The target is a KOW domain-containing protein from Alicyclobacillus, or possibly one domain of it.

Target sequence: MARHPDLPDIGSMVEVLRGRDKGLFGIVVGFDGNRFLLIADGDKRKAERPKKKNALHVRKLPYTASDVVEALKVDGKVTNARLRYAVRQFDEMRQGMTTVATEEGGARNG

Starting minibinder, 66 residues: SIIEMLQDRLQEVFDAQSDVEDNKDEIKKIIPDKKEREKVIKAIRKDLKIAEEDYLIAIDILEANQ

Predicted structure:
């Protein structure tokens, strides 16, 4: 069955919104049917055992791990090291934006 | 809602499936014999798959009647 049109593409960074993994970031590495994403971060959710998540319980973020997309396209698989690098790059980018807002006199929330 | 509660239960089944795969070293310590260990893991996987399918069916039925 074709993937649901609203599902994030392979390589998309997502944030888990519900359950014990709430707040974790991960990369879409596959699908199970039209309702579930397979996500991995190379750490708690390893590439060889991605975590299955209801697509309604994640939020797509504006970041695509192009190296992961390429690895899956070329090799049919992706390494945990590549996944960890992508998540770190996203996390550093996100923290950089937070640091800039704080220094520019944006509201600092406790 | 009951549908959201069942979706949360289904997610717990997915989490348990992941836990089994992620903690094989601990399972090996509990069941050192490989043949016995593989039999137990296979049984757990089967039981979790059945639970997954049962929750999906229940959710599908309820969603279809909304």
């Amino acid at each position: 069955m074709a993937r649901h049109p609203d599902l994030p593409d392979i390589g998309s960074m997502v944030e888990v919104l519900r359950g014990r993994d709430k707040g974790l970031f991960g990369i879409v590495v596959g699908f199970d049917g039209n309702r579930f994403l397979l996500i991995a971060d190379g750490d708690k959710r390893k590439a060889e055992r991605p975590k299955k998540k209801n697509a309604l319980h994640v939020r797509k973020l504006p970041y695509t791990a192009s190296d992961v997309v390429e690895a899956l396209k070329v090799d049919g698989k992706v390494t945990n090291a590549r996944l960890r690098y992508a998540v770190r790059q996203f996390d550093e980018m996100r923290q950089g934006m937070t640091t800039v807002a704080t220094e520019e006199g944006g509201a600092r929330n406790g | 809602s009951i549908i959201e509660m069942l979706q949360d239960r289904l997610q717990e089944v997915f989490d348990a499936q992941s836990d089994v795969e992620d903690n094989k070293d601990e399972i090996k310590k509990i069941i050192p014999d490989k043949k016995e260990r593989e039999k137990v893991i296979k049984a757990i996987r089967k039981d979790l798959k059945i639970a997954e399918e049962d929750y999906l069916i229940a959710i599908d039925i309820l969603e279809a009647n909304q």

The site is strongly basic. Target strands supply F36, K51, K52, K53 and N54, and loops supply R18, G19, R20, D21, R35, R49, L56 and H57. The binder meets it mainly through helix 1, with helix 2 adding E52, L56 and D60. All structures and binding effects here are computed, not measured. Each round edits the template, the best binder so far.

Round 1 makes S18W/E21Y/D22W in helix 1. S18 and E21 graze target K51 and R49, respectively, and D22 forms a salt bridge with R49. The predicted outcome is a decline in binding, with no reliable pose. Trading a charge pair for bulky aromatics may be responsible.

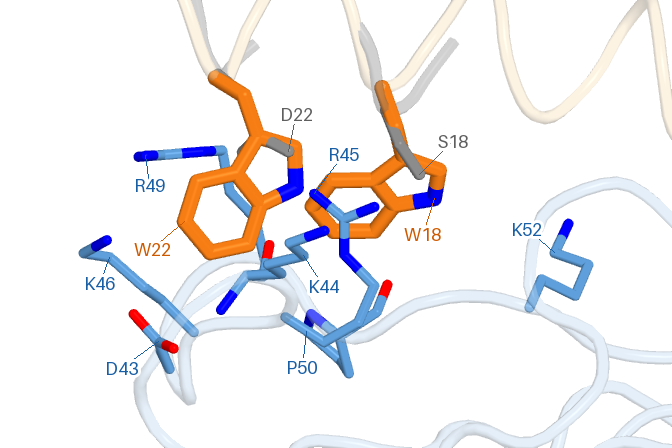
S18W/D22W is overlaid on the template pose near target R49 and K52, with old side chains gray, new ones orange and target residues blue. These views use one predicted model apiece and draw its polar contacts as dashes; some don't hold up in repeat predictions, and the text doesn't count them.

Round 2 makes Q11F/F14Y/E63D. Q11 hydrogen-bonds to the target K52 backbone and rests against K53, F14 contacts target F36 and K52, and E63 skims target R35. Predicted affinity falls, and placement is uncertain. One possible cost is that a phenylalanine side chain cannot hydrogen-bond.

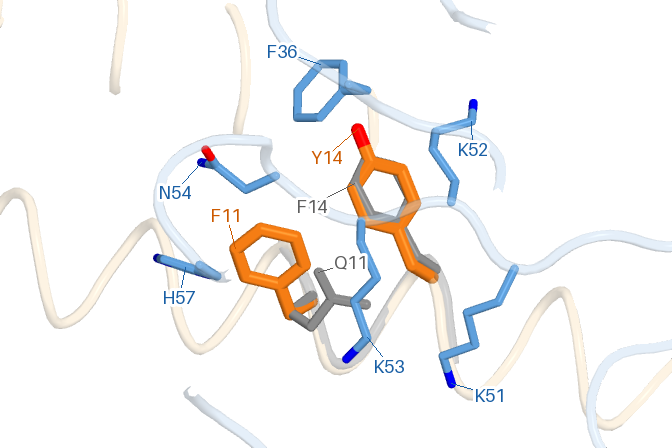
Q11F/F14Y is overlaid on the template pose near target F36, K52 and K53.

Round 3 tests E4K/D15Y. E4 grazes target R18, while D15 pairs with target R20 and K51, close to the like-charged D21. The prediction is a loss of affinity, without dependable contacts. Both edits remove negative charge, plausibly weakening attraction to this basic site.

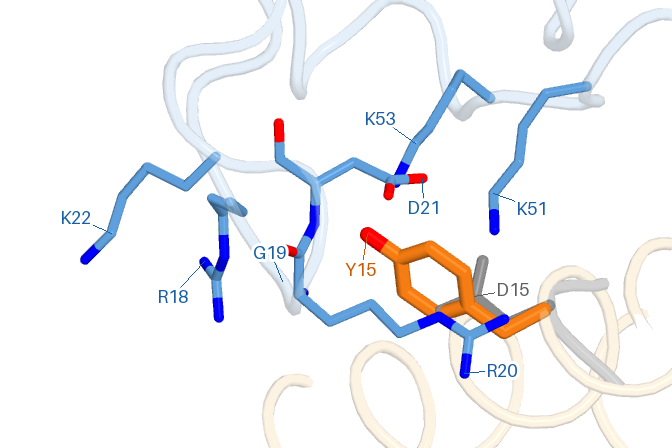
D15Y is overlaid on the template pose near target R20 and K51.

Round 4 introduces Q11D/F14V/D15S, replacing the helix 1 residues that meet target K52 and K53, F36 and K52, and R20 and K51, respectively. The variant is predicted to bind about as well as the template, which is retained. V14 preserves the packing, D11 hydrogen-bonds to target H57, and binder Q7 and Q17 gain hydrogen bonds to target N54 and K52. These gains may offset the salt bridges lost at position 15.

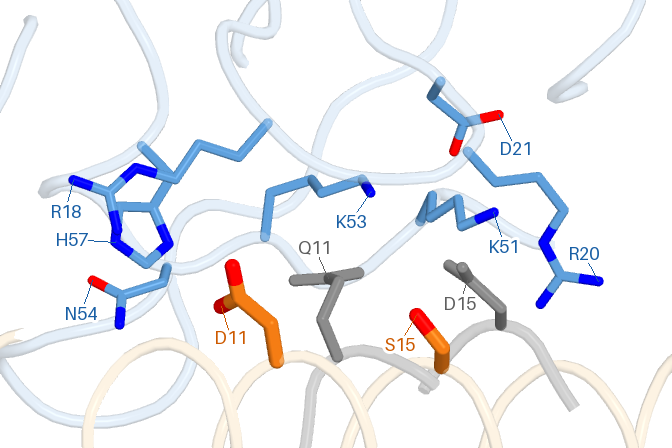
Q11D/D15S is shown with target R20, K51 and H57.

Round 5, Q11E/D19L, alters the partners of the target K52 backbone and R20 side chain. Recognition is expected to deteriorate, and no clear pose emerges. Leucine cannot keep the R20 salt bridge, which may matter.

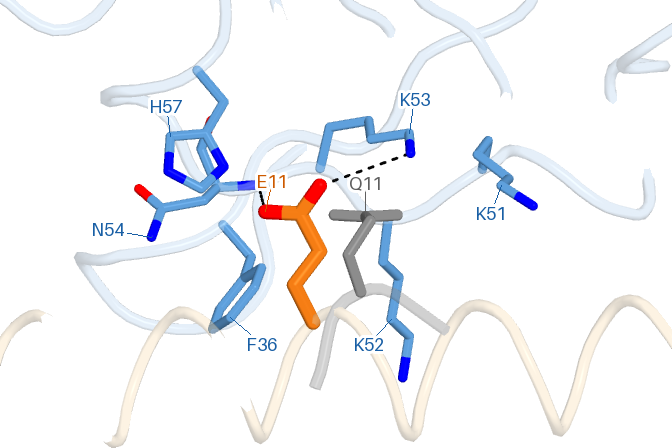
Q11E is shown with target K52 and K53.

Round 6 makes D15N/E21K/E63L. D15 pairs with target R20 and K51, whereas E21 and E63 only brush target R49 and R35. Modelled binding declines, with the pose unresolved. Each edit makes the binder less negative, a likely disadvantage here.

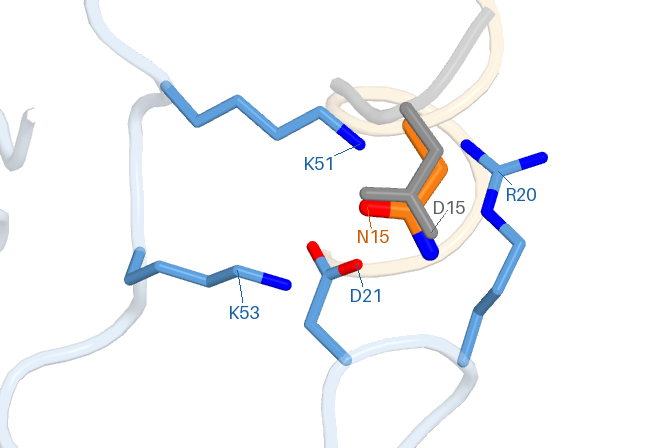
D15N is shown with target R20 and K51.

Round 7, D15P/E63G, again replaces the partner of target R20 and K51 and the light contact with R35. Computed affinity falls, and no placement is convincing. Besides removing charge, proline and glycine may destabilize their helices.

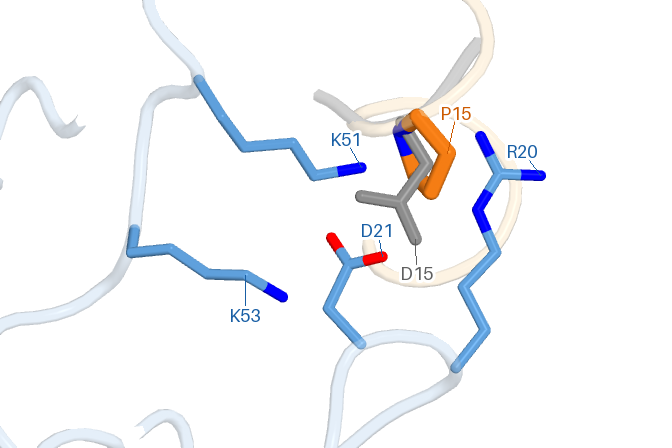
D15P is overlaid on the template pose near target R20 and K51.

Round 8 tests D8E/L10I. D8 forms a salt bridge with target R18, and L10 lies against target F36. A loss of affinity is predicted, with no settled pose. Both edits conserve chemistry, so side-chain length or branching may matter.

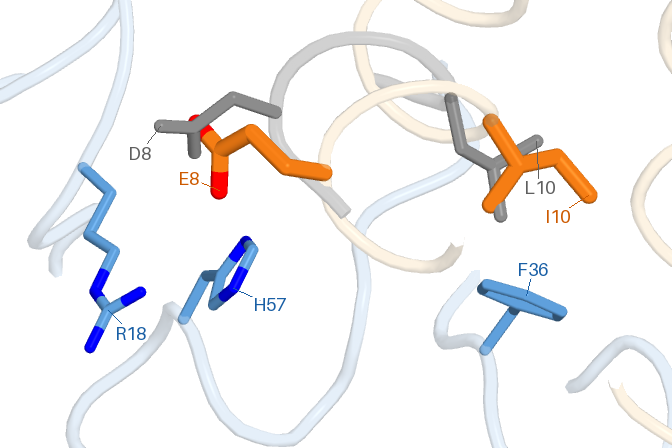
D8E/L10I is shown with target R18, F36 and H57.

Round 9 introduces Q7N/D19T. Q7 lightly touches target N54, L56 and H57, and D19 pairs with target R20. The variant is predicted to bind less well than the template. Its contacts are uncertain, but as in round 5, losing the R20 charge pair is a plausible cause.

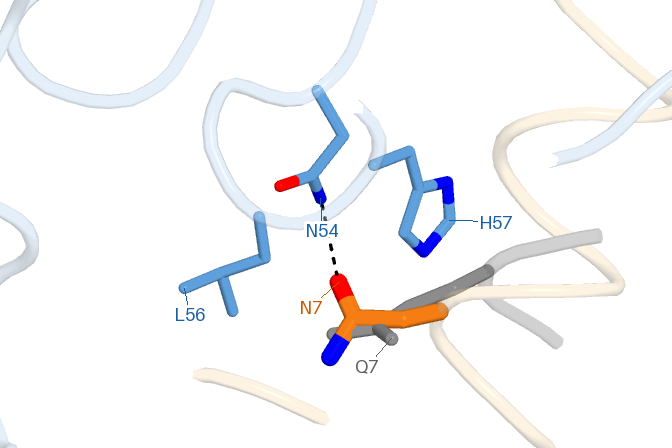
Q7N is shown with target N54, L56 and H57.

Round 10 makes E4A/D8S/E52P. E4 grazes target R18, D8 pairs with it, and E52 pairs with target K52. Recognition is expected to worsen, with no trustworthy pose. Lost salt bridges and a proline within helix 2 could both contribute.

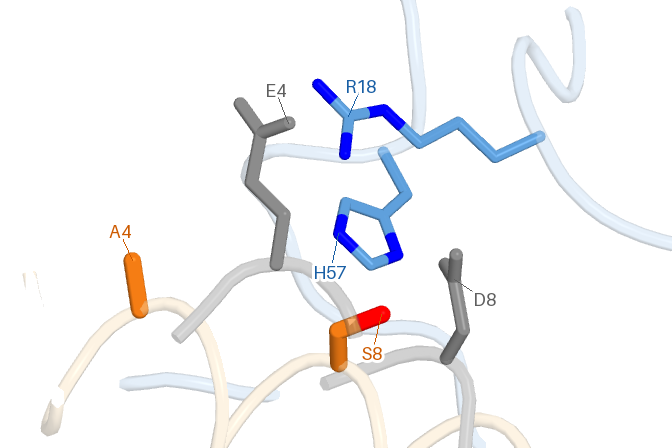
E4A/D8S is shown with target R18 and H57.

Round 11 tests F14L/E21L/D22I. F14 rests on target F36 and K52, while E21 skims target R49 and D22 pairs with it. The computed result is a decline in binding, with placement unclear. As in round 1, R49 loses its acidic neighbours, which may be the cost.

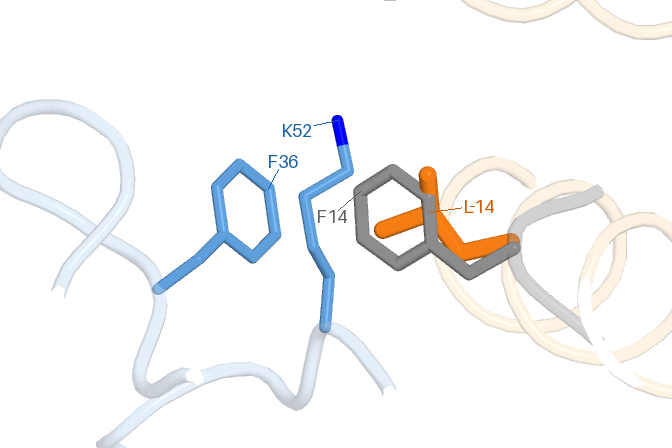
F14L is shown with target F36 and K52.

Round 12 introduces E4K/Q7R/Q11N. E4 and Q7 make glancing contacts around target R18 and N54, and Q11 bonds to the target K52 backbone. Predicted affinity falls, and no firm pose results. The basic site probably repels the added positive charges.

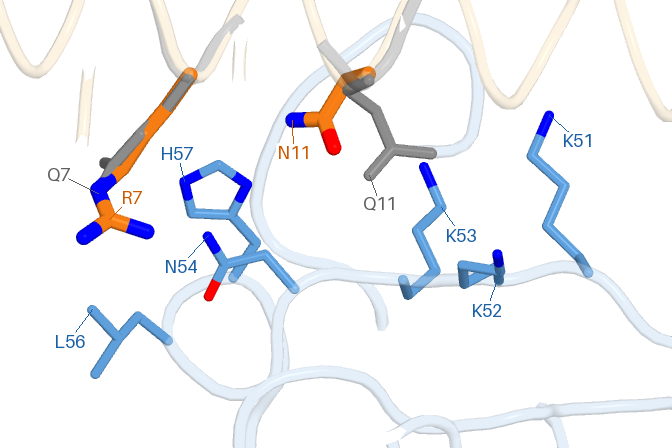
Q7R/Q11N is overlaid on the template pose near target K52, N54 and H57.

Round 13 makes E4D/F14V. E4 just reaches target R18, and F14 lies against target F36 and K52. The prediction is a large gain of affinity, and this variant becomes the template. V14 keeps both packing partners, while D4 has no stable contact. Binder Q7 now hydrogen-bonds to target N54 and meets target L56, and binder L56 leaves target F36. The smaller valine may let helix 1 settle differently, since the Q7 bond also accompanies it in round 4, but neither edit is tested alone.

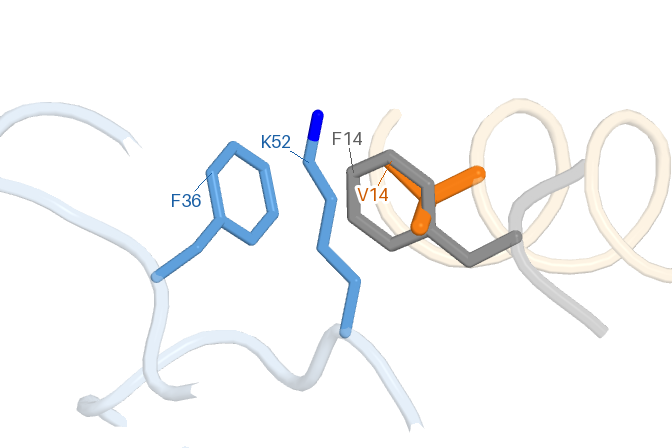
F14V is shown with target F36 and K52.

Round 14 adds Q11A/D47F/E63R. In the new template, Q11 bonds to the target backbone at K52 and N54 and rests against K53, E63 pairs with target R35, and D47 has no stable contact. The variant is predicted to bind better than the template and replaces it. The pose shifts, bringing A11 and Q7 against target R18, with which D4 gains a salt bridge and a backbone hydrogen bond. Q7 releases target N54 and L56, and L10 releases target F36. Neither F47 nor R63 steadily touches the target. A small residue at position 11 may let helix 1 approach R18, although the edits cannot be separated.

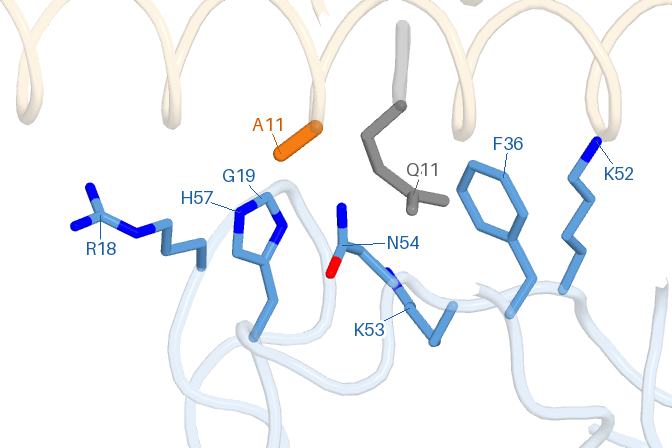
Q11A is shown with target R18, K52 and N54.

Round 15 tests A11D/E36K/E52K. A11 sits against target R18, E36 has no steady partner, and E52 contacts target F36 and pairs with target K52. Recognition is expected to deteriorate sharply, with no reliable pose. Placing lysine opposite lysine probably turns attraction into repulsion, and aspartate may not fit where alanine does.

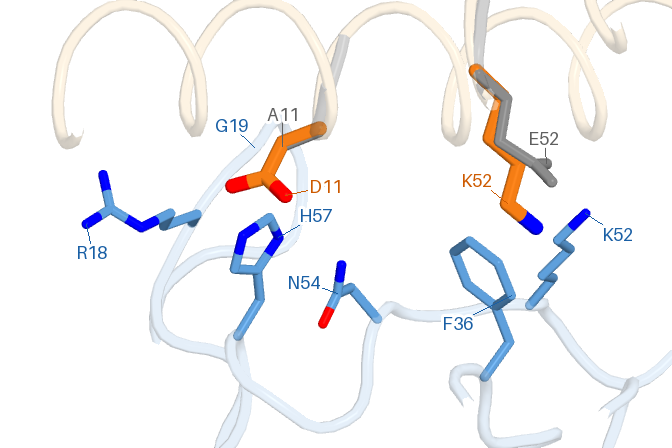
A11D/E52K is overlaid on the template pose near target R18, F36 and K52.

Round 16 makes D8N/A11S, changing a salt bridge and a packing contact with target R18. The predicted outcome is a large decline in binding. N8 keeps only a hydrogen bond to R18, and S11 bonds to target N54 and H57. Binder D4 and Q7 lose R18, while Q7 and L10 recover the contacts given up in round 14. These modest chemical changes thus appear to undo the arrangement around R18.

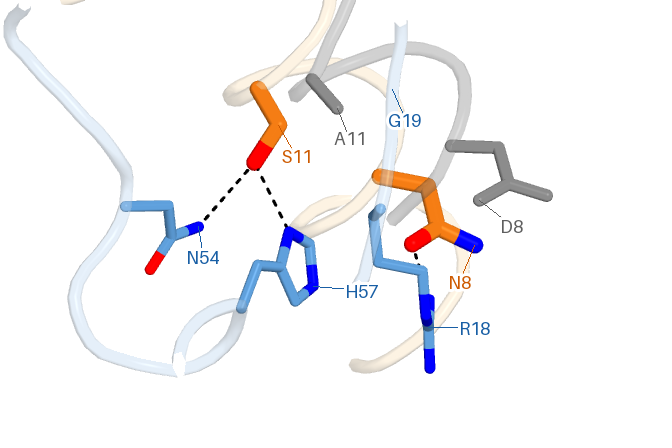
D8N/A11S is shown with target R18, N54 and H57.

Round 17 introduces D15E/Q17I. D15 now bonds to the target R20 backbone and pairs with K51 and K53, while Q17 hydrogen-bonds to target K52. Modelled affinity falls steeply, and the pose is unresolved. Glutamate keeps the charge but may be too long, and isoleucine has no side-chain hydrogen bond to offer.

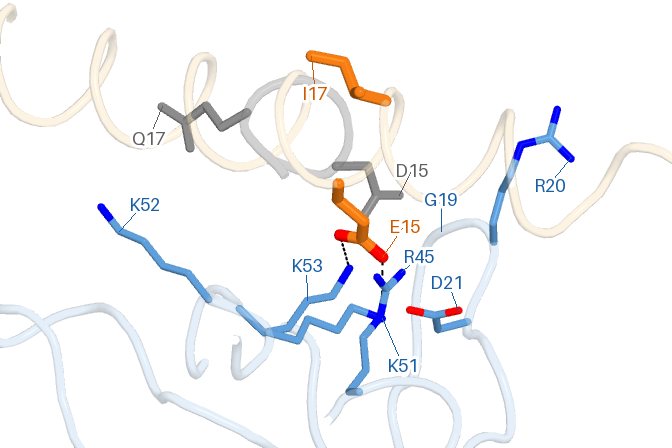
D15E/Q17I is shown with target R20, K51, K52 and K53.

Round 18 tests D4V/D22G/D60Y. These aspartates pair with target R18, R49 and R35, respectively. A large loss of affinity is predicted, with no credible placement. The likely reason is the removal of arginine partners from both helices.

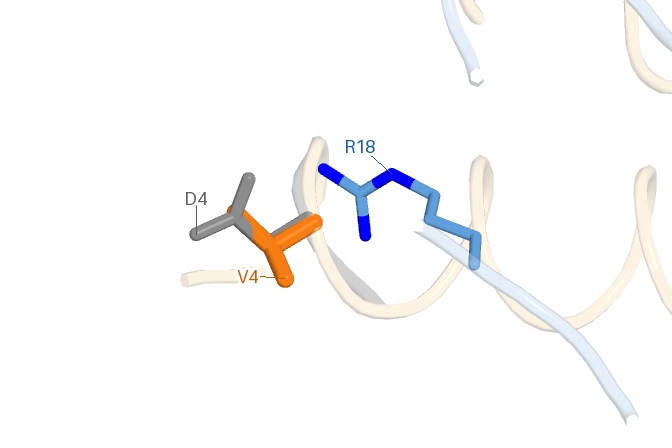
D4V is overlaid on the template pose near target R18.

Round 19 makes Q17E/E52K. Q17 hydrogen-bonds to target K52, and E52 pairs with that lysine while touching target F36. The variant is predicted to bind far worse than the template, and its contacts are uncertain. Charge reversal at binder position 52, shared with round 15, is a plausible cause but is never isolated.

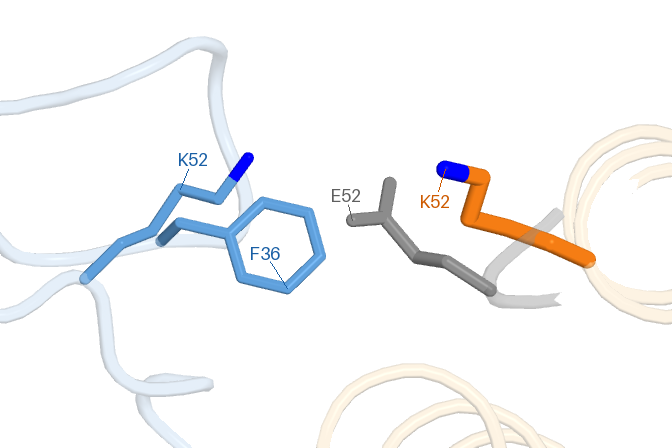
E52K is shown with target F36 and K52.

The best design comes from round 14. It carries E4D/Q11A/F14V/D47F/E63R and is predicted to bind far better than the starting binder, with a confidently modelled interface.

Final sequence: SIIDMLQDRLAEVVDAQSDVEDNKDEIKKIIPDKKEREKVIKAIRKFLKIAEEDYLIAIDILRANQ

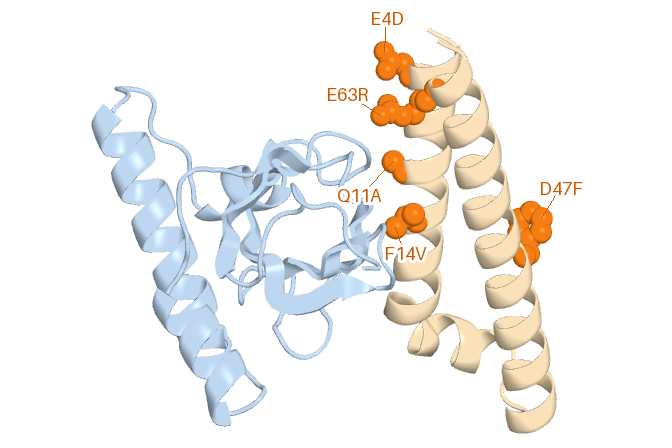
The final complex shows the target in pale blue and the binder in pale orange, with side chains that differ from the start as orange spheres.

The predictions favor a binder that places acids opposite this target's basic residues. On helix 1, D4 and D8 pair with target R18, D15 with K51 and K53, D19 with R20, and D22 with R49. On helix 2, E52 and D60 pair with target K52 and R35. Among these acids, the favored design has small nonpolar side chains, with A11 against target R18 and V14 against target K52. Binder Q7 and Q17 supply hydrogen bonds to target H57 and K52, while binder L10 packs against target H57 and binder L56 against target R35 and F36.

The predictions generally disfavor stripping away the paired acids, adding positive charge at binder positions 4, 7 or 52, and putting proline into the helices. Even variants that lengthen D8 or D15 to glutamate fare worse, suggesting that reach matters alongside charge. Not every acid is needed, since the best design gives up E63. Because every round combines edits, these preferences for individual positions remain inferences.